Interviewer: The target is a Tyr recombinase domain-containing protein: MSFDHADEQVVQVQERGRKGWLPAFRDAMLFKTAYAFGLRRNEARMLDAVDFGRNPDGAEFGEYGVVYVRHGKAKKGSPPKRRSVLTVFDWSAEILQQWNEEVRPLFATAGTGALWPSERSARVGFSQMNARFAAYRDALGLDEGLDFHSFRRSYVTHLIEDGWDARFVQEQVGHEHASTTAIYTCVSSDFRTRTLRRALDATMEAALRPARRA

The starting minibinder is: MSAEEKLKKAMKKLKKSIKKKIKKAKKLLKDRDKINIPSEIQYLFDMIADLEDEYEDYKSKSTDDDKEDIKELKDMLKELQKLKKKLEKML

Here is the predicted structure of the unmutated complex.
């Protein structure tokens, strides 16, 4: 039972009513964003709608050329670490623009500035994120060992396999002590992250399909 | 489910997750000669950061009735941080 079945279920929820489609769409965008920028769970959770900017060296990404991560892991007693994550996937700017401008405002709770509102509060919680990811994973028949952090691991694997410089990838994910060897070893055989990447690609293709025909 | 029941369930899940990572850290320290250890250590460090974020969220929602649970989780996270420091020397 392939990713096609899970994609059909997302479409079916959207077609049957608005009650279930908004949270499902938010989840898809949240997961894609976590993957597209290699974010930890709380880094993704704590993004605000304004945490984006232009990258002069990536003008093709417009206003979504960089993500400002404000809640990276800090030393004990220090404020959260901050880093800029450069956009590297063409589709990620498009999905963020669609989400932030067209869909996020449909949540009644969106007025607080959080990028990922929940149905009843300003920002999705850890329990909700964990439950929504587990449901997504299980509906797609993906390995039970996958968790939200698997998006970050999948991002690293993808970039290294595509030939990106290991130091660049390390800086993107904010690994303070990662060696070049640790990054390369991470790439070498993680089939679970490839399965997750394929599921996201199928979901992204469905979400980005233009309404060009009747 | 009440707010109190949700918080207790979150505590139990967090405790279980921290126990798993302590066990994983000890295993990596024992298996230090295996070829894939550096990537597993880096993955573990990212998961420890996520657990610490979840602990702070739990703590922010807790009351005086939860102070023994907070102490227990804090002590477990301290143990995990000591193991993390040992693993850092392997990188």
């Amino acid at each position: 039972m392939s990713f096609d079945h899970a994609d059909e279920q997302v479409v079916q929820v959207q077609e049957r009513g608005r009650k279930g489609w908004l949270p499902a769409f938010r989840d898809a965008m949240l997961f894609k964003t976590a993957y597209a920028f290699g974010l930890r769970r709380n880094e993704a959770r704590m993004l605000d709608a304004v945490d984006f900017g232009r990258n002069p060296d990536g003008a093709e990404f417009g206003e979504y050329g960089v993500v400002y991560v404000r809640h990276g892991k800090a030393k004990k007693g220090s404020p959260p670490k901050r880093r800029s994550v450069l956009t590297v996937f063409d589709w990620s700017a498009e999905i963020l623009q669609q989400w932030n401008e067209e869909v996020r405002p449909l949540f009644a709770t969106a007025g607080t500035g959080a990028l990922w509102p929940s149905e009843r509060s300003a920002r999705v919680g850890f329990s909700q994120m964990n439950a929504r990811f587990a449901a997504y994973r299980d509906a797609l028949g993906l390995d039970e060992g996958l968790d939200f952090h698997s998006f970050r691991r999948s991002y690293v694997t993808h970039l290294i396999e595509d030939g990106w410089d290991a130091r660049f990838v390390q800086e993107q994910v904010g690994h303070e002590h990662a060696s070049t060897t640790a990054i390369y070893t991470c790439v070498s055989s993680d089939f679970r992250t490839r399965t997750l990447r394929r599921a996201l690609d199928a979901t992204m293709e469905a979400a980005l399909r233009p309404a060009r025909r009747a | 489910m009440s707010a109190e029941e949700k918080l207790k369930k979150a505590m139990k899940k967090l405790k279980k997750s921290i126990k798993k990572k302590i066990k994983k850290a000890k295993k990596l320290l024992k298996d230090r000669d295996k070829i894939n250890i550096p990537s597993e250590i880096q993955y573990l460090f990212d998961m420890i950061a996520d657990l610490e974020d979840e602990y702070e969220d739990y703590k922010s929602k807790s009351t005086d009735d939860d102070k023994e649970d907070i102490k227990e989780l804090k002590d477990m996270l301290k143990e995990l941080q000591k193991l993390k420091k040992k693993l850092e020397k392997m990188l």

All structures and effects here come from computation, not experiment.

What happens with binder edits K21->Y in helix 1 and D57->E in helix 2?

Designer: Predicted affinity increases, making this candidate the parent. E57 keeps aspartate's contact with target F126 and, being longer, plausibly reaches its new salt bridge with target R45 more easily. Y21 only grazes target D147, while binder D50 gains bonds to target R41 and N42. Neither edit can take sole credit.

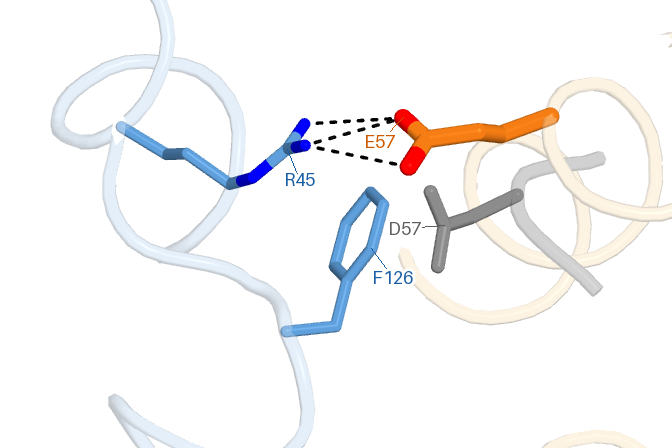
D57->E beside target R45 and F126, with the old side chain gray, the new orange and target residues blue. Dashes in these pictures mark polar contacts in a single prediction; the text goes by what most predictions agree on, which may be fewer bonds.

Interviewer: What about Q42->G, in helix 2?

Designer: It is predicted to weaken binding. Glutamine rests against target H175 and hydrogen-bonds to the H177 backbone. Glycine does neither and may also loosen the helix.

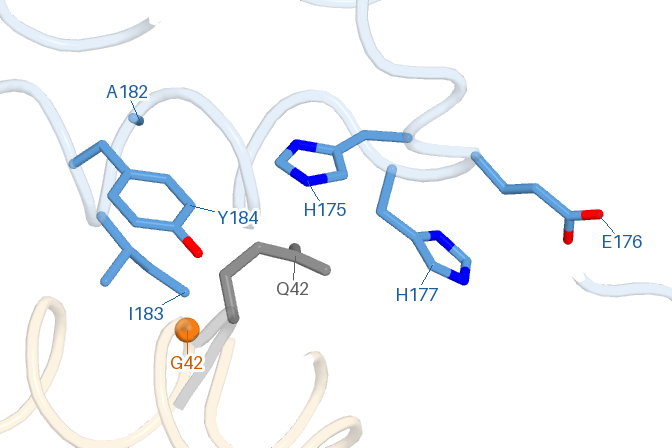
Q42->G near target H175, E176 and H177.

Interviewer: And P38->E with E54->Q, along the same helix?

Designer: Predicted affinity decreases. Neutral Q54 still touches target F126 but loses the R41 salt bridge, while E38 keeps target A182 and loses T181. Either loss could matter.

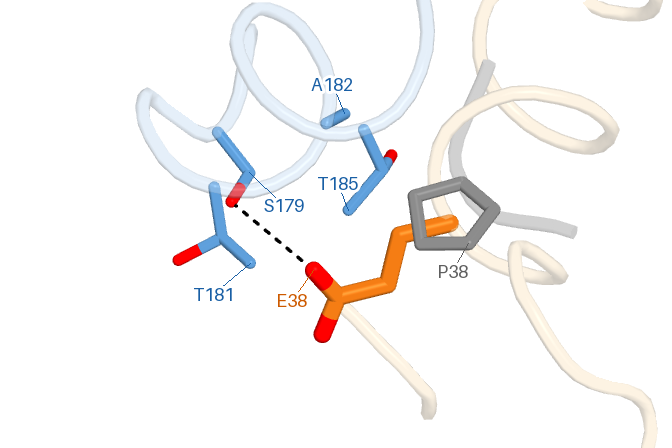
P38->E near target T181 and A182.

Interviewer: How does S39->I in helix 2 fare with K84->V in helix 3?

Designer: The pair is predicted to weaken binding, so the parent stays. Position 39 trades target T185 and C186 for V187, and V84 cannot keep lysine's salt bridge to target E176. Binder P38 also loses its packing.

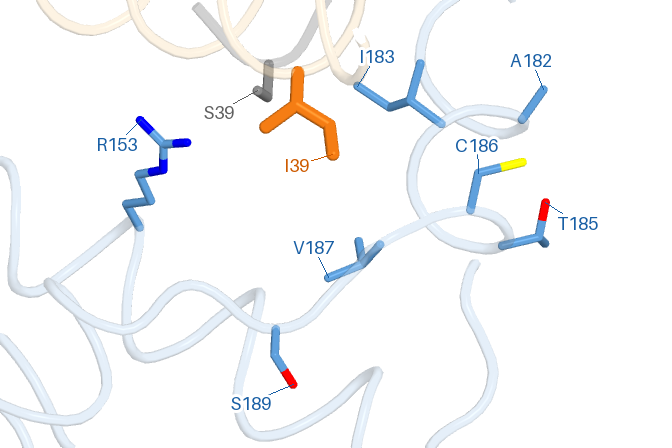
S39->I near target T185, C186 and V187.

Interviewer: Take A49->L and D53->A, midway along helix 2.

Designer: Predicted affinity increases, and both edits carry forward. L49 lies against target R40, dropping alanine's contact with K73. A53 still touches target N42 but gives up a hydrogen bond to it and a salt bridge with R40. Binder K84 loses its salt bridge too, so the contacts don't explain the gain.

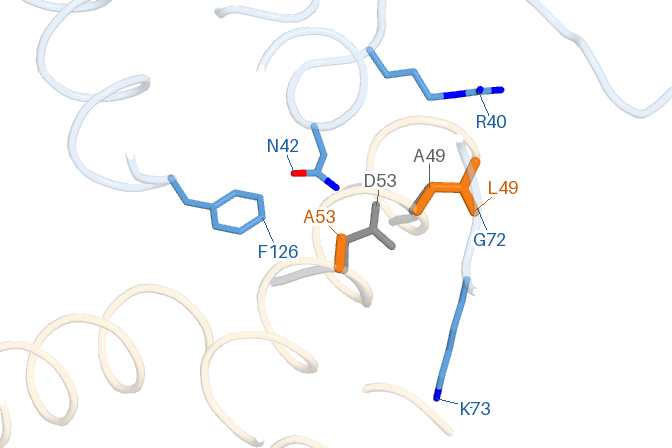
D53->A and A49->L near target R40, N42 and K73.

Interviewer: What follows from L49->E with E54->D?

Designer: A large decrease in predicted affinity. E49 still touches target R40, and D54 retains target R41 and F126. However, binder D50 exchanges its salt bridge to R41 for a backbone hydrogen bond. Shortening residue 54 may disturb how the two acids share that arginine, though E49 could contribute.

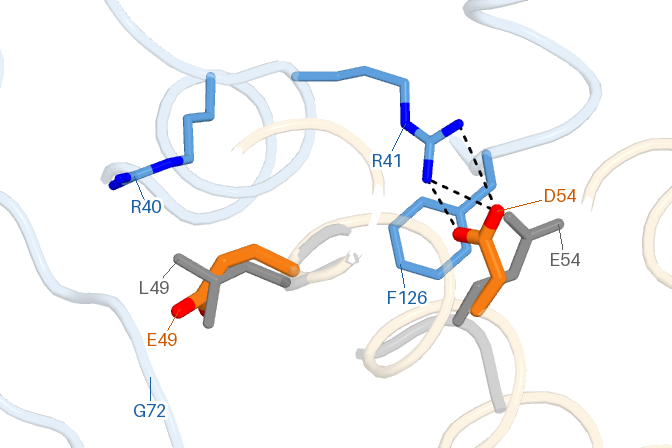
L49->E and E54->D near target R40, R41 and F126.

Interviewer: And S39->Y with Q42->E?

Designer: They are predicted to weaken binding greatly. Y39 reaches target R153 and H175 but loses serine's hydrogen bonds to T185. E42 keeps target H175 and adds H177. An oversized ring or a poorly placed charge might be responsible, but the contacts don't settle it.

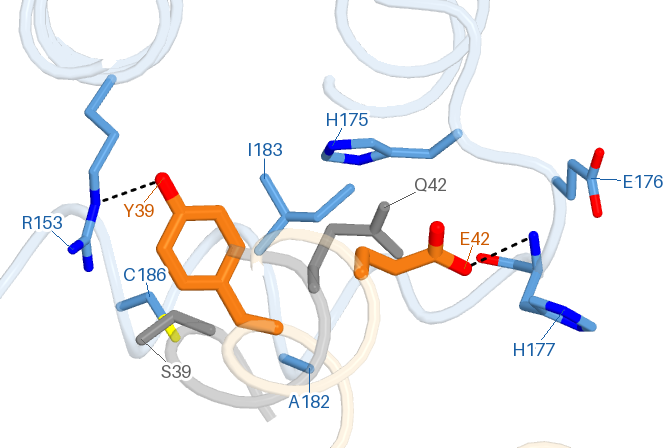
S39->Y and Q42->E near target R153, H175 and H177.

Interviewer: What about N36->Q in the loop before helix 2, plus M47->I within that helix?

Designer: Predicted affinity barely moves, and neither is kept. Both amides hydrogen-bond to target S188, and both hydrophobic side chains meet target H149, so the replacements seem to do the same jobs.

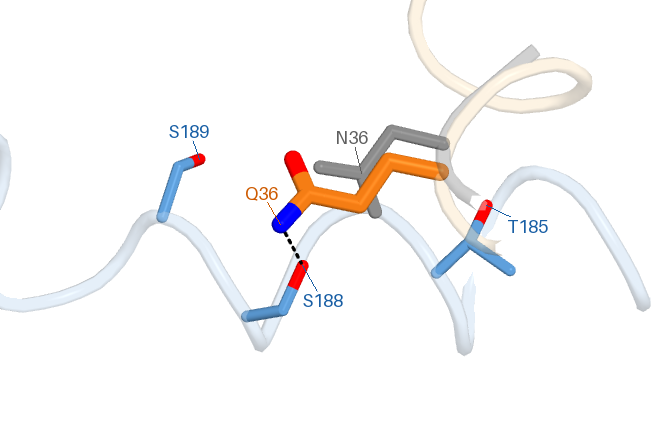
N36->Q near target T185 and S188.

Interviewer: How about A10->L in helix 1 with E40->T in helix 2?

Designer: Predicted binding is essentially unchanged. Leucine, like alanine, only brushes target S127. Threonine loses the salt bridge to target R153, suggesting that this bridge is dispensable.

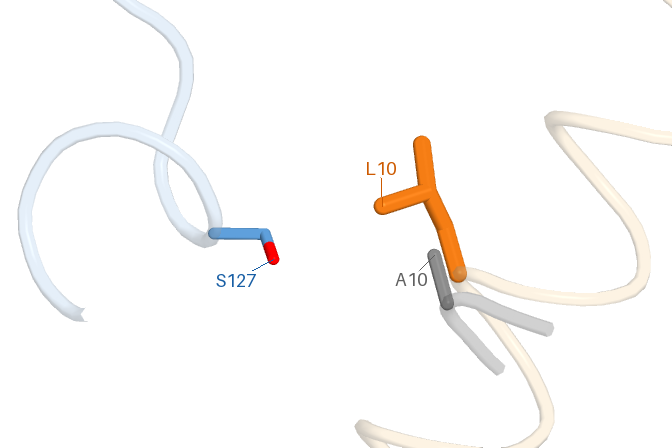
A10->L beside target S127.

Interviewer: And A10->Y with L49->G?

Designer: Predicted affinity stays about level. Tyrosine sits more fully against target S127, while glycine loses target R40. The effects may cancel, or both may be small.

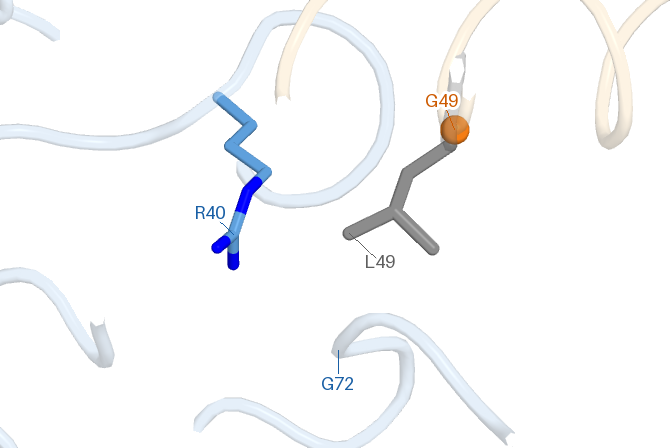
L49->G near target R40 and G72.

Interviewer: What do Y43->M and D50->E do in helix 2?

Designer: They are predicted to weaken binding. Methionine touches target R153 in place of tyrosine's D147 and H149. E50 keeps the salt bridge to target R41 but loses hydrogen bonds to its backbone and to H149. The shorter aspartate may fit better, although this candidate doesn't isolate it.

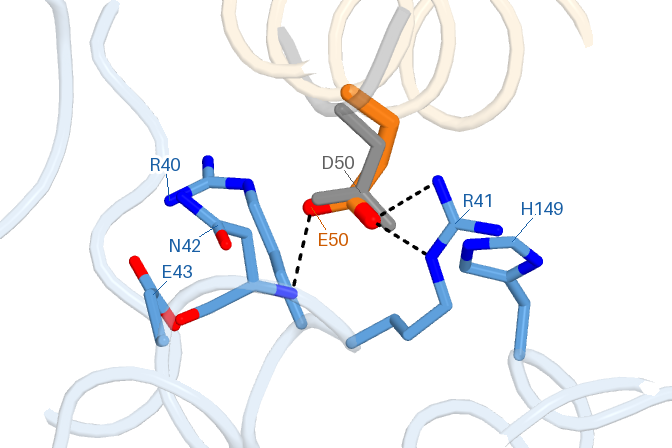
D50->E near target R41, N42 and H149.

Interviewer: Consider F45->M with E54->D, on that same helix.

Designer: Predicted affinity decreases. Methionine loses the ring's contact with target H177. D54 keeps its partners, yet binder D50 again loses its salt bridge to target R41. Both D54 candidates share that loss, hinting that glutamate's length matters.

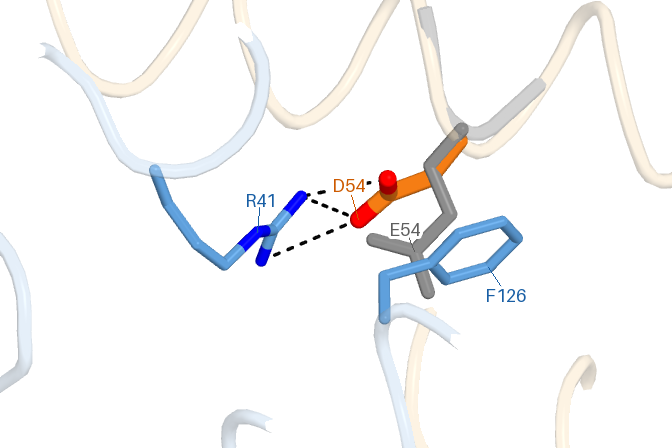
E54->D beside target R41 and F126.

Interviewer: What about E56->R, further along helix 2?

Designer: There is little change in predicted affinity. The salt bridge to target K73 becomes a simple contact. Tolerating a charge reversal suggests that this pairing contributes little.

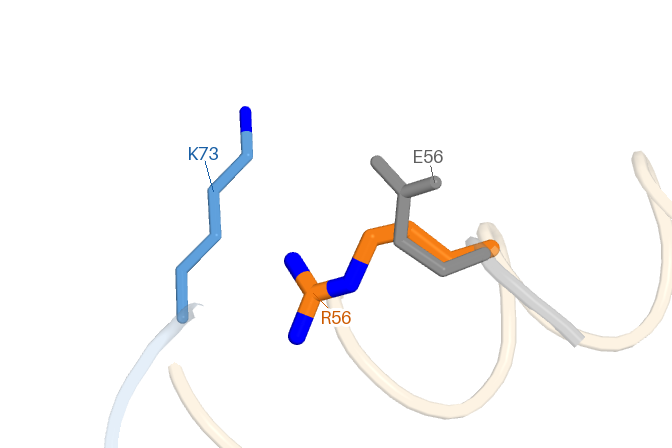
E56->R beside target K73.

Interviewer: And E57->D with K61->E, toward that helix's end?

Designer: Predicted binding holds steady, and the parent remains. Position 61 has no lasting target contact either way. D57 retains both target F126 and the R45 salt bridge, so in this parent the extra length appears unnecessary.

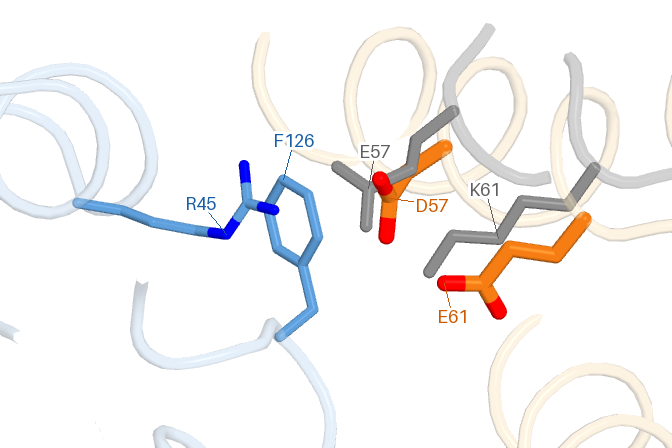
E57->D and K61->E with target R45 and F126.

Interviewer: What does S39->I do alone?

Designer: It is predicted to strengthen binding, giving a new parent. Serine's hydrogen bonds to target T185 give way to packing against I183 and Y184, which plausibly suit a branched hydrophobic side chain. Binder Y21 also takes over from Y43 in hydrogen-bonding to target D147. The earlier I39 candidate included K84->V, had a different parent and packed differently, any of which might explain the contrast.

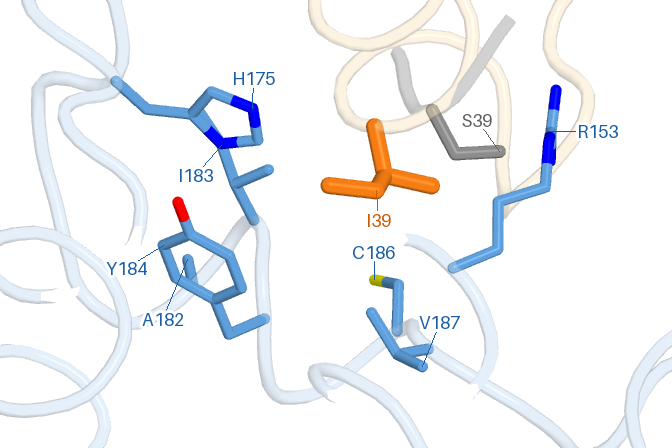
S39->I near target I183, Y184 and C186.

Interviewer: How about E88->L in helix 3 and L91->Q at the binder's tail?

Designer: Predicted affinity is much the same, so neither is kept. L88 touches target H177 as glutamate does, while Q91 only skims H177 and S179. The firmer contact of binder L91 with H177 seems to matter little.

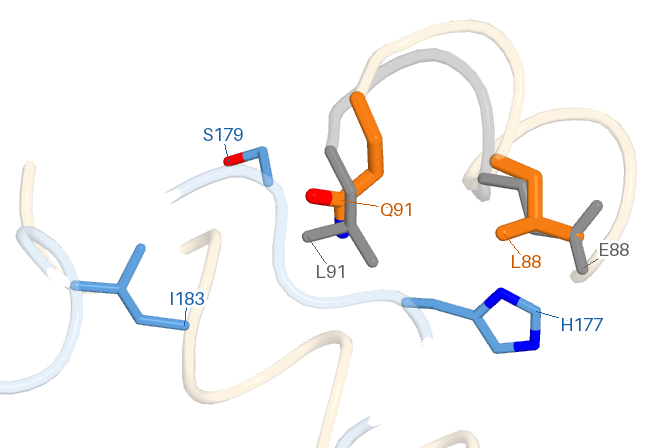
L91->Q and E88->L near target H177 and S179.

Interviewer: Which design comes out best?

Designer: The one carrying K21->Y, S39->I, A49->L, D53->A and D57->E, with a large increase in predicted affinity over the start and a confidently modelled interface.

Its sequence is: MSAEEKLKKAMKKLKKSIKKYIKKAKKLLKDRDKINIPIEIQYLFDMILDLEAEYEEYKSKSTDDDKEDIKELKDMLKELQKLKKKLEKML

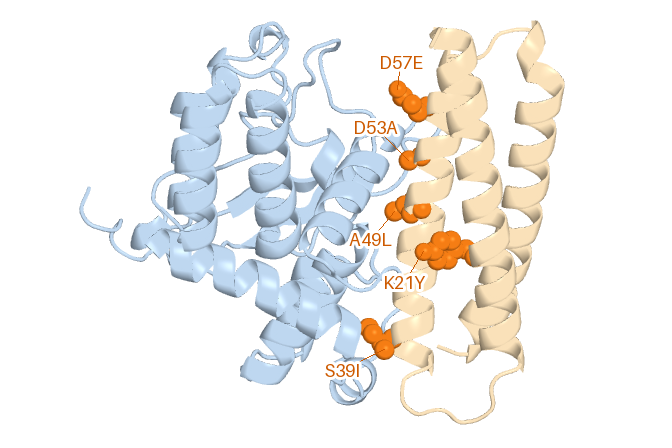
The final complex, with the target pale blue, the binder pale orange and side chains that differ from the start as orange spheres.

Interviewer: What does this target want from a binder?

Designer: The predictions favor an interface carried by helix 2, with acids facing the target's arginines. Binder D46 pairs with target R40 and R152, binder D50 and E54 share target R41, and either acid at 57 meets target R45. Length seems to count alongside charge, with aspartate preferred at 50 and glutamate at 54, though that evidence comes from paired edits. Position 53 can be alanine, at least alongside L49.

Near the helix's start, they favor isoleucine at 39 against target I183 and Y184, then glutamine at 42 and probably aromatic rings at 43 and 45 around target H175 and H177. Binder positions 10, 56, 61, 88 and 91 look tolerant. The predictions argue against glycine at 42, tyrosine at 39 combined with glutamate at 42, and, less directly, shortening or neutralizing E54.